The target is a methyltransferase type 11 protein, in a short sequence that may be one domain of it. The binder is a nanobody of 125 residues, numbered sequentially along the chain. Both the structures and the effects on binding described here are computed estimates, and none has been tested by experiment.

Target sequence: MVEIFKTDISTEKEAKKVKRKLENLFPDYKINFDLEDCDNILRLENNYIDISLVISVLTEHKIEWLGD

Starting design, the first baseline: QVQLVESGGGLVQTGGSLRLSCAASGRTSSISGMGWFRQAPGKEREFVSSILVSNGNTFYANSVKGRFTISRDNAKNTVYLQMNSLKAEDTAVYYCAAWELERGPRRVILIETYWGQGTQVTVSS

Structure prediction before any mutation:
Amino acid sequence: MVEIFKTDISTEKEAKKVKRKLENLFPDYKINFDLEDCDNILRLENNYIDISLVISVLTEHKIEWLGD
Amino acid sequence: QVQLVESGGGLVQTGGSLRLSCAASGRTSSISGMGWFRQAPGKEREFVSSILVSNGNTFYANSVKGRFTISRDNAKNTVYLQMNSLKAEDTAVYYCAAWELERGPRRVILIETYWGQGTQVTVSS
């Protein structure tokens, strides 16, 4: 499954730091940022993704899950 | 407004235990989750553990799994972090956090995060 988050993470430096933190916490997730998007998109891919848990580890940032 | 007050920090030897508490007060009815972060000198603040209000689900950073346990007293809006088998690497200021989510059918938004002032944990050999 793929989950999309709108974030306030707007620089490559910050995105790399957050990506590393997420990889350490969720080693099976595929994690990518799209900073060319005006919403600074965080994309997570795994068989299962717990949305509330992802948000709980990113509470230092502004983050919005964009579900369907 | 939500206010968070941490307590229980201190000096402890390697292998020892500490129990941290964080009491939330004010407009607490909208809190969706609470958790702990820590910051060692010269390092970025890092996630330690969280607990969700709605279902009690917990999560831990890999570095603390099996040694730390988060719990919550629902009646008092208080969370605890039981820290066992402490290591020098656990030395940090520990911050309590509480956050509000806006839940809709198509999105979940982190509206607000509240932080405590922090409590120092020092692990010495």

In the starting model, CDR3 does much of the work. Binder residues R106, V108 and L110 form backbone-to-backbone hydrogen bonds with target G67, W65 and I63, so this part of the loop runs along the target's strand. The side chains of V108 and L110 pack on a greasy patch that includes target I55, while R107 forms a salt bridge with target E64. W99 covers target S56 and T59, and R103 hydrogen-bonds to target S52. From CDR2, L52 packs on target S52, S50 hydrogen-bonds to target S56, and F59 sits on target L25, F26, L53 and V57. The framework adds salt bridges from E44 to target K17 and from R45 to target E60, with F47 on target L25 and V57 and W115 on target E60.

### Candidate 1: R106->S/L110->T

Both swaps fall in CDR3, on two of the residues that pair with the target strand. The candidate is far inferior to the baseline by the score, and the baseline stays. Before the change, R106 shares a backbone hydrogen bond with target G67, and L110 does the same with target I63 while its side chain packs on I55, T59 and I63. Afterwards the model no longer settles on a dependable placement, so the new contacts cannot be read. Trading leucine for the smaller, more polar threonine probably weakens the greasy packing, but the pair does not show which swap does the damage.

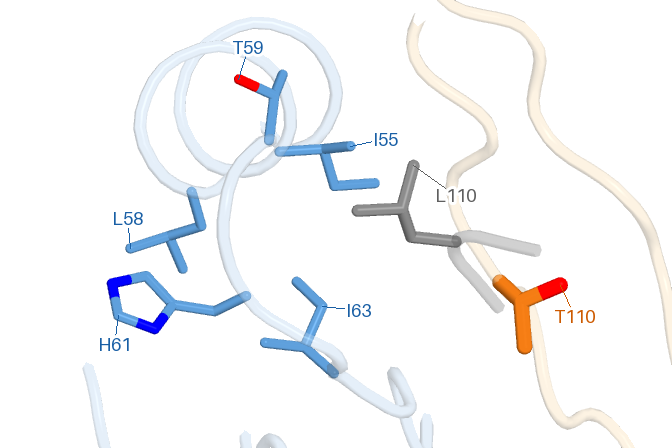
Close-up of L110->T, with the old side chain in gray, the new one in orange and target residues I55, L58, T59, H61 and I63 in blue. Throughout, dashed lines are the polar contacts of just the one model drawn; the text goes by what most predictions agree on, which may be fewer bonds.

### Candidate 2: L101->F

This single swap is in CDR3, where L101 lies at the edge of target I55. Predicted affinity falls sharply, and the baseline is kept. In the baseline model L101 makes only a marginal contact with I55. With phenylalanine the predicted complex becomes unreliable, so there is no trustworthy new contact to compare. The larger aromatic ring may simply be too big for this spot.

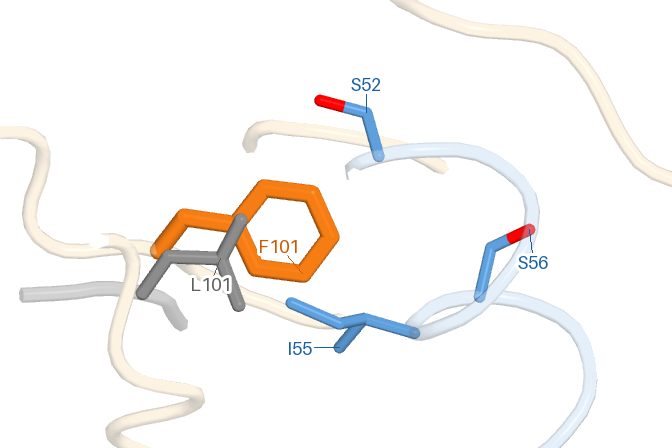
Close-up of L101->F beside target residues S52, I55 and S56.

### Candidate 3: V108->I

Position 108 lies in the middle of the CDR3 stretch that pairs with the target strand. Predicted binding is improved, and I108 becomes part of the baseline. Valine packs on target I55 and W65; isoleucine keeps both and also reaches target I51. The backbone hydrogen bond with W65 is unchanged. The likely benefit is the extra bulk of isoleucine, which covers more of a hydrophobic surface.

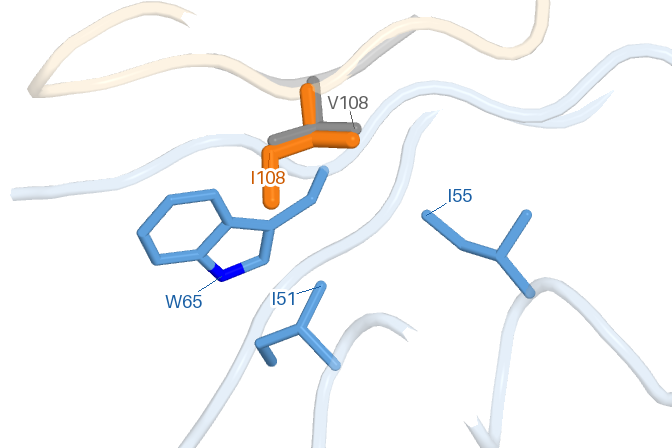
Close-up of V108->I against target residues I51, I55 and W65.

### Candidate 4: I108->L

The same CDR3 position now changes from isoleucine to leucine. The calculation disfavors the swap, and I108 remains in the baseline. Leucine still packs on target I55 and W65 and keeps the backbone hydrogen bond with W65, but it loses I51. Elsewhere, the hydrogen bond from R103 to target S52 disappears. Isoleucine and leucine are equally large and greasy, so the difference probably lies in the shape of the side chain.

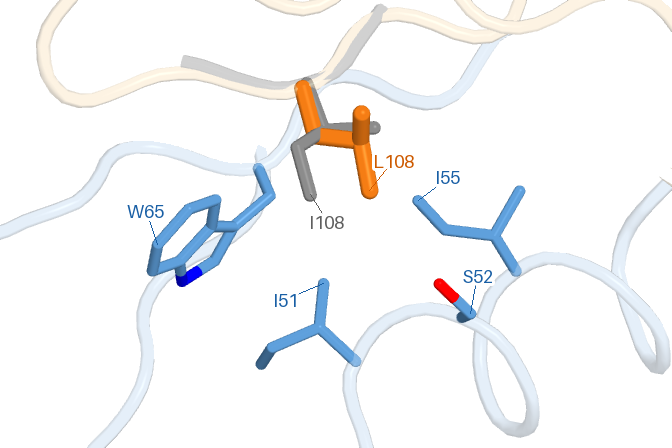
Close-up of I108->L with target residues I51, S52, I55 and W65.

### Candidate 5: F59->L

Position 59 is in CDR2, facing a hydrophobic part of the target. The modelled interface improves, and L59 joins the baseline. Phenylalanine packs on target L25, F26, L53 and V57, whereas leucine keeps only L25 and F26. A salt bridge between binder E44 and target K21 is also lost. In return, binder N57 gains a hydrogen bond to target D50. That new polar contact may help offset the losses, though the contacts alone do not fully explain the gain.

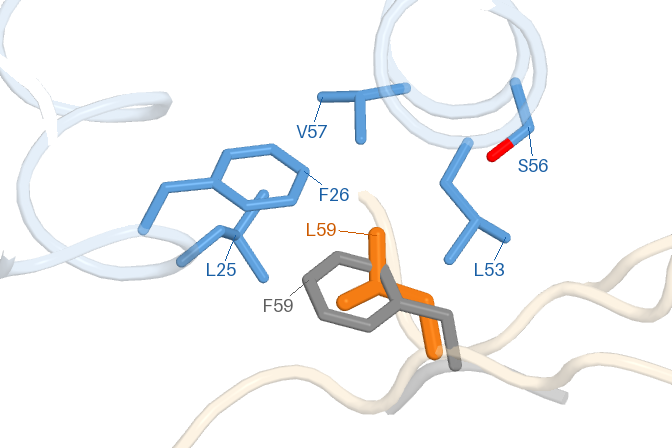
Close-up of F59->L near target residues L25, F26, L53, S56 and V57.

### Candidate 6: L52->F/R107->G

One swap is in CDR2 and the other in CDR3. Together they are strongly disfavored by the calculation, so neither is carried forward. L52 packs on target S52 and L53; phenylalanine keeps S52 but loses L53. R107 forms a salt bridge with target E64, which glycine cannot do, leaving only a slight brush with W65 and G67. The R103 hydrogen bond to S52 and the packing of L110 on I55 go as well. Losing a positive charge opposite an acidic residue is a plausible part of the cost, but the two swaps are not separated.

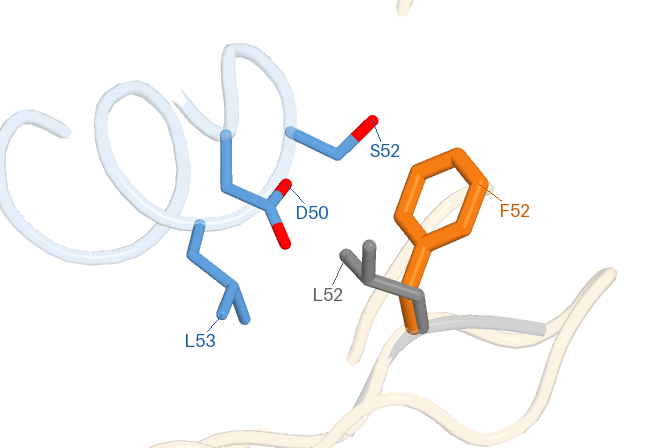
Close-up of L52->F with target residues D50, S52 and L53.

### Candidate 7: L101->G

Here the CDR3 leucine at 101 is cut back to glycine. Predicted affinity drops by a large margin, and L101 stays. In the current baseline L101 packs on target I55; glycine has no side chain and makes no lasting contact with the target. The R103 hydrogen bond to target S52 is lost too. The result suggests that the greasy side chain at 101 earns its place, although glycine may also loosen the loop.

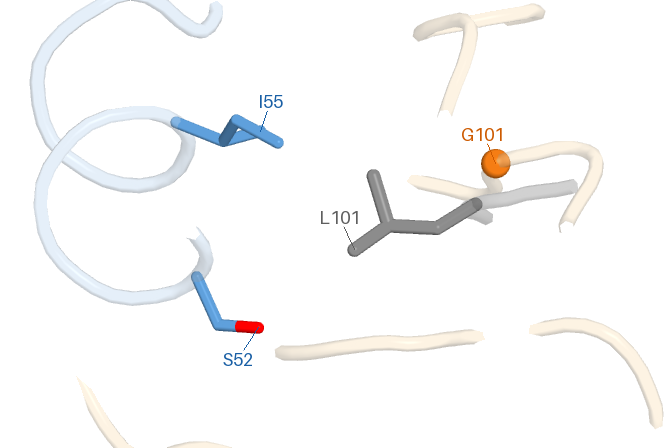
Close-up of L101->G at target residues S52 and I55.

### Candidate 8: L101->M/R103->K

Two nearby CDR3 residues change, each to a broadly similar type. The candidate is inferior by the score, and the baseline is unchanged. Methionine still packs on target I55, as leucine does, and adds contact with S52. Lysine keeps the positive charge of R103 but loses the hydrogen bond to target S52, retaining little more than a graze. The lost hydrogen bond is one possible reason, but the pair cannot show whether 101 or 103 is responsible.

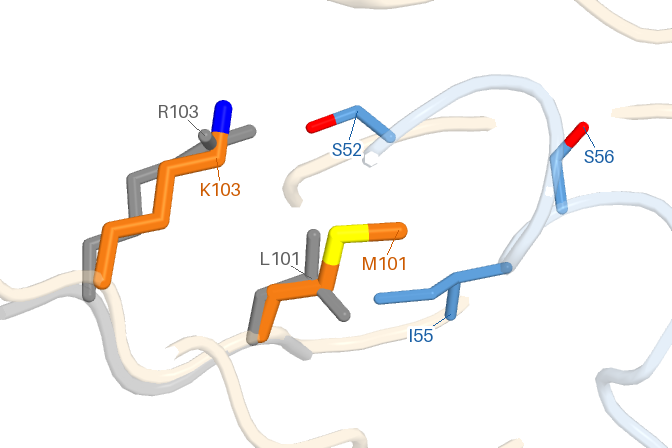
Close-up of L101->M/R103->K around target residues S52, I55 and S56.

### Candidate 9: N57->R

This swap is in CDR2, at the asparagine that hydrogen-bonds to target D50. Predicted binding is essentially unchanged, and N57 is retained. Arginine replaces the hydrogen bond with a salt bridge to the same aspartate. The opposite charges suit each other, but on this estimate the salt bridge seems to be worth no more than the contact it replaces.

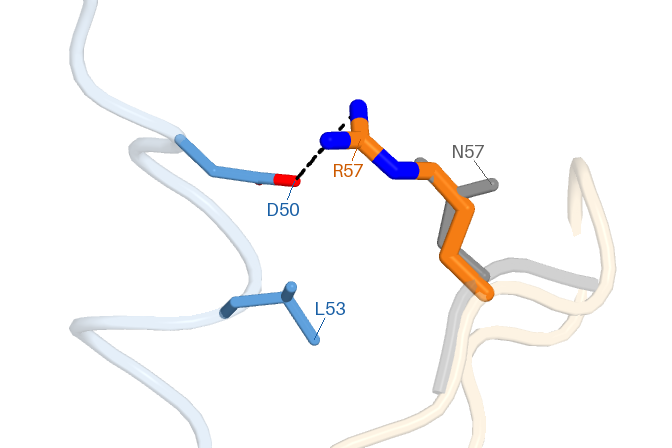
Close-up of N57->R facing target residues D50 and L53.

### Candidate 10: N57->Y

The same CDR2 position now receives an aromatic residue. By the score the candidate is level with the baseline, which stays as it is. Tyrosine gives up the hydrogen bond to target D50 and packs on target L53 instead. One modest contact appears to be exchanged for another, which fits a position that tolerates different chemistry.

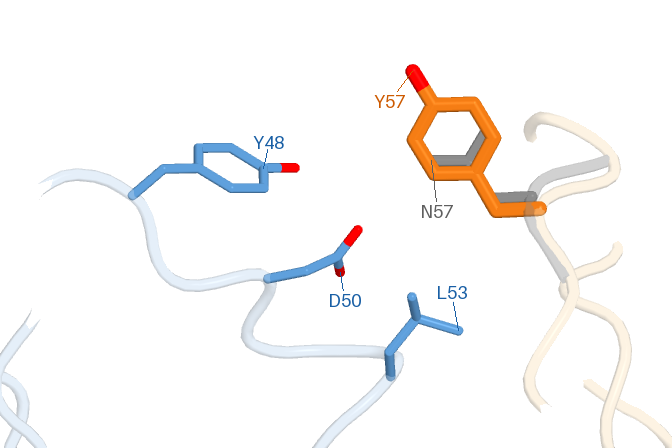
Close-up of N57->Y with target residues Y48, D50 and L53.

### Candidate 11: L101->S/L110->T

Both swaps replace a CDR3 leucine with a smaller, polar residue. The modelled interface deteriorates badly, and both leucines are kept. S101 loses the packing on target I55. T110 loses I55, T59 and I63 along with the backbone hydrogen bond to I63, and rests on target E64 instead. The loop rearranges around them: F37, R107 and I108 pick up packing on E60, D68 and E64 respectively, while the hydrogen bonds of N57, R103 and R106 to the target vanish. Small polar side chains are poor substitutes on a greasy patch, though the individual shares of the loss remain unknown.

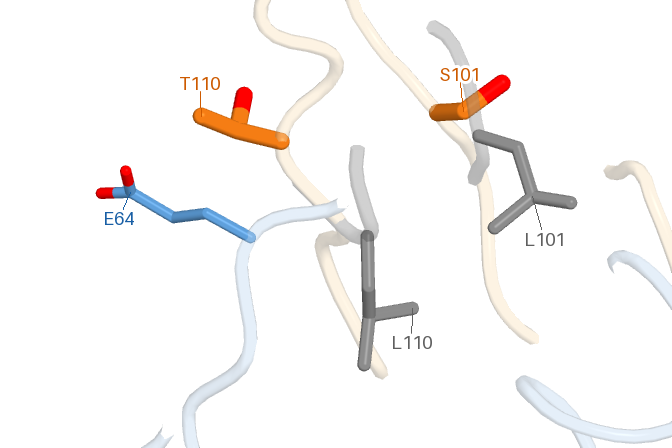
Close-up of L110->T/L101->S near target residue E64, with the old binder laid onto the new pose.

### Candidate 12: T58->V/L101->F

The first swap is in CDR2 and the second in CDR3. Predicted binding is greatly reduced, and the baseline holds. Position 58 just grazes target L53 both before and after. F101 packs on target I55 as leucine does, and also on S52, so the listed contacts do not explain the loss. Since L101->F also does very badly alone, the size of the ring is a reasonable suspect, with any contribution from T58->V left open.

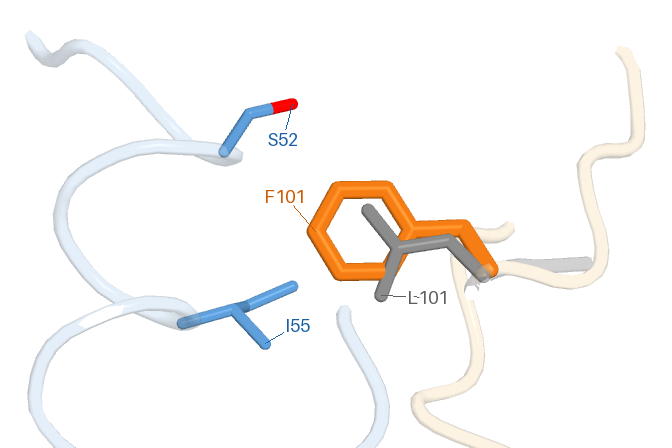
Close-up of L101->F from the paired swap, with target residues S52 and I55.

### Candidate 13: W99->L/I108->W

In this CDR3 pair, one position loses a tryptophan and the other gains one. The calculation disfavors the candidate heavily, and neither swap is kept. L99 still packs on target S56 but no longer on T59. W108 retains I51, W65 and the backbone hydrogen bond, gains S52 and loses I55. F37 picks up T59, while W115 comes away from E60. The bulk of tryptophan may fit poorly at 108, but the fault could equally lie at 99.

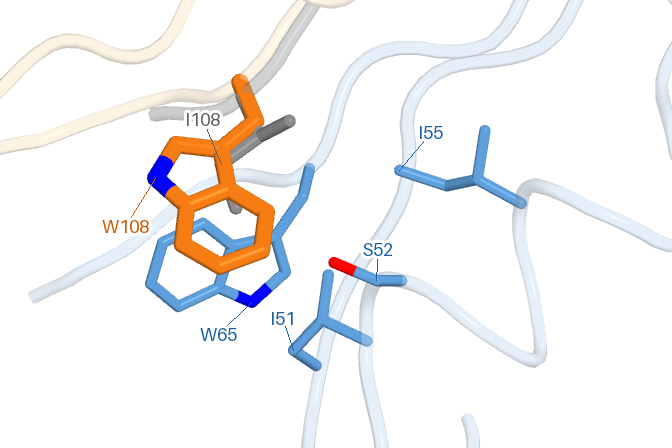
Close-up of I108->W among target residues I51, S52, I55 and W65.

### Candidate 14: L101->D/L110->N

Again two CDR3 leucines change together, one to an acid and one to an amide. Predicted affinity falls a long way, and the baseline remains. D101 only skims target I55, where leucine packs. N110 keeps the backbone hydrogen bond with target I63 but loses side-chain packing on I55, T59 and I63. Charged and polar groups are a poor match for these hydrophobic neighbors, which probably accounts for much of the loss, whichever swap costs more.

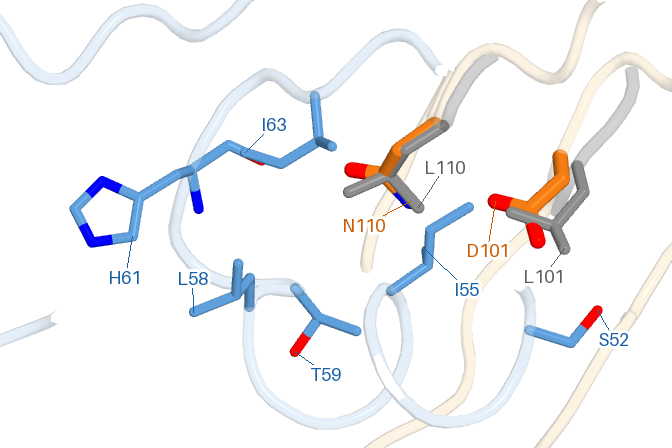
Close-up of L110->N/L101->D with target residues S52, I55, L58, T59, H61 and I63.

### Candidate 15: L52->I/R103->G

This pair joins a conservative CDR2 swap to the removal of a CDR3 side chain. Predicted binding comes out about the same, so the baseline is not replaced. I52 packs on target S52 and L53 just as leucine does. G103 loses the hydrogen bond to target S52 and makes no steady contact. That bond may therefore contribute little, unless the swap at 52 hides a cost.

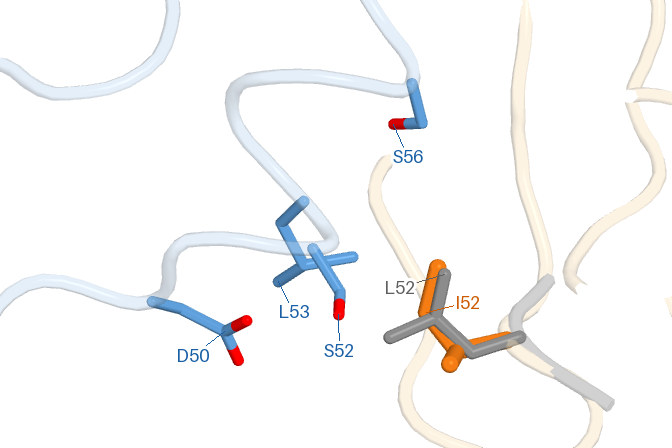
Close-up of L52->I with target residues D50, S52, L53 and S56.

### Candidate 16: R103->Y/I108->L

Both swaps are in CDR3, and the second has already appeared alone. The candidate is inferior by the score, and both original residues stay. Y103 has no steady contact with the target, so the hydrogen bond to S52 is gone. L108 again keeps I55, W65 and the backbone hydrogen bond but loses I51. Because I108->L is also unfavorable by itself, it may account for the decline, and nothing here isolates an effect of tyrosine.

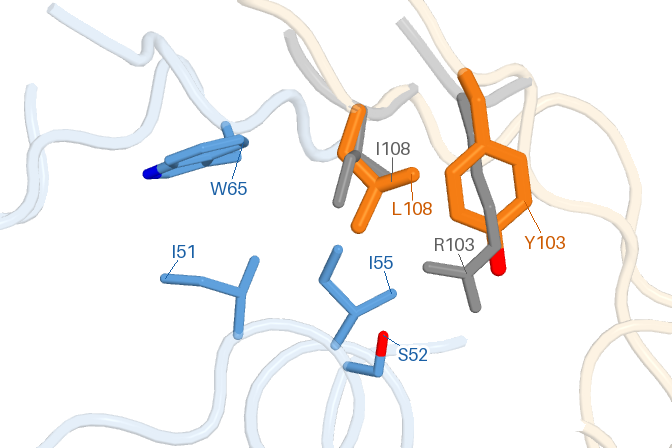
Close-up of I108->L/R103->Y beside target residues I51, S52, I55 and W65.

### Candidate 17: R106->N/I109->T

These CDR3 swaps flank R107, and both introduce polar, uncharged residues. The candidate is superior by the score, and both swaps enter the baseline. N106 keeps what R106 has: the backbone hydrogen bond with target G67 and packing on D68. T109 still packs on target E64, as isoleucine does, and adds a hydrogen bond to it. A polar side chain next to a charged glutamate is a sensible source of the gain, but the pair does not prove that 109 alone deserves the credit.

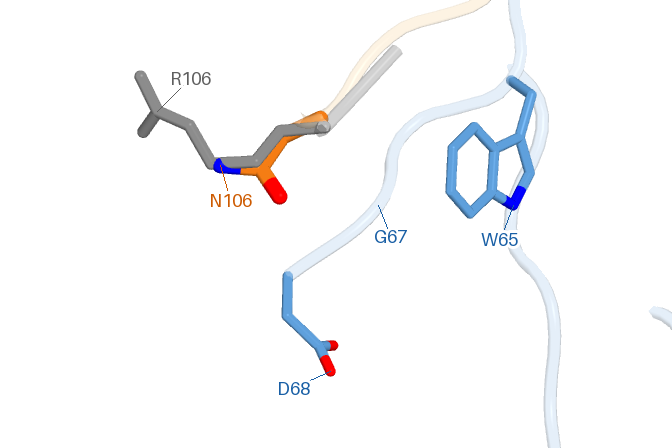
Close-up of R106->N with target residues W65, G67 and D68.

### Candidate 18: N57->R

The CDR2 swap to arginine returns, now on the updated baseline. Once more the score barely distinguishes the two, and N57 stays. The hydrogen bond to target D50 becomes a salt bridge, as it does on the earlier baseline. The added charge pairing again brings no clear predicted benefit.

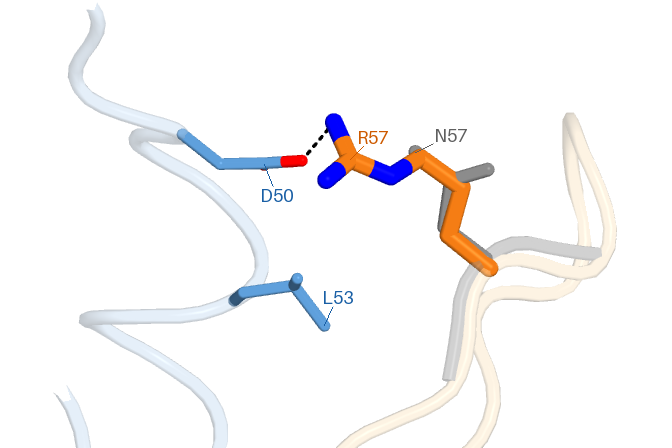
Close-up of N57->R on the updated baseline, with target residues D50 and L53.

### Candidate 19: N57->R/I111->K

The arginine swap in CDR2 is now joined by a lysine in CDR3. Predicted affinity neither rises nor falls appreciably, and the baseline is retained. R57 forms the salt bridge with target D50 and adds a hydrogen bond to target Y48. Position 111 has no steady target contact as either isoleucine or lysine, which may be why the change there seems to matter little.

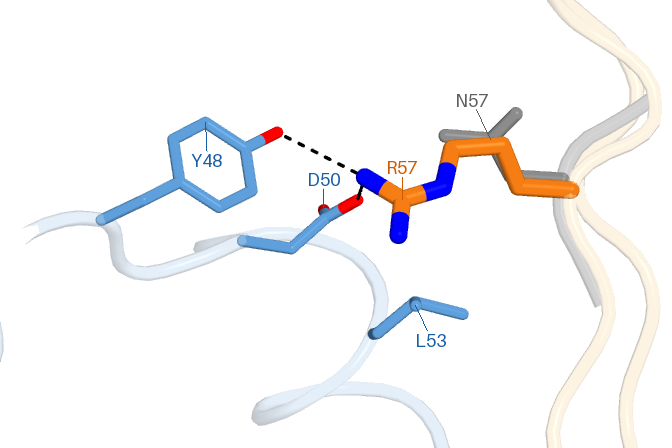
Close-up of N57->R from the paired swap, with target residues Y48, D50 and L53.

### The best design and what the target favors

The overall best is the baseline set by R106->N/I109->T, which also carries V108->I and F59->L. It is far superior to the starting design by the score, and its modelled interface is a confident one.

Final design: QVQLVESGGGLVQTGGSLRLSCAASGRTSSISGMGWFRQAPGKEREFVSSILVSNGNTLYANSVKGRFTISRDNAKNTVYLQMNSLKAEDTAVYYCAAWELERGPNRITLIETYWGQGTQVTVSS

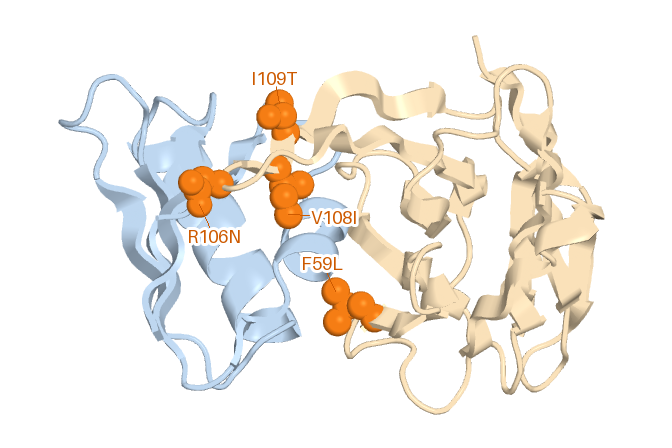
The whole final complex, with the target in pale blue, the binder in pale orange and the side chains that differ from the start as orange spheres.

The predictions favor a CDR3 that pairs with the target strand from I63 to G67 while setting greasy side chains against the patch around I55. At binder position 108, isoleucine is preferred to both valine and leucine; tryptophan fares badly, though only in company with a swap at 99. Position 101 is best left as leucine: phenylalanine and glycine are both very costly alone, and no tested pair that changes it matches the baseline. Position 110 also appears to need leucine, since threonine and asparagine appear only in strongly disfavored pairs. In one of those the backbone hydrogen bond survives, which hints that it is not enough without the packing.

Near target E64, the predictions favor polar or positively charged partners. Threonine at 109 is part of an improved pair, and R107 keeps its salt bridge in the best design. Removing R107 coincides with a large loss, but L52 changes at the same time. At 106, asparagine is acceptable alongside T109.

CDR2 is more forgiving. Leucine at 59 is preferred to phenylalanine, so more contact is not always better. Position 57 accepts asparagine, arginine or tyrosine with little predicted difference. At 103, the hydrogen bond to target S52 looks dispensable in one pair, but no swap there is tested alone. The framework contacts with target K17 and E60 persist in the best design, yet their residues are never varied, so their importance remains open.

For this target, then, the predictions favor keeping medium-sized hydrophobic side chains at 101, 108 and 110, and polar or positive ones facing E64. They advise against placing small, polar or acidic residues on the greasy patch, and against an aromatic ring at 101.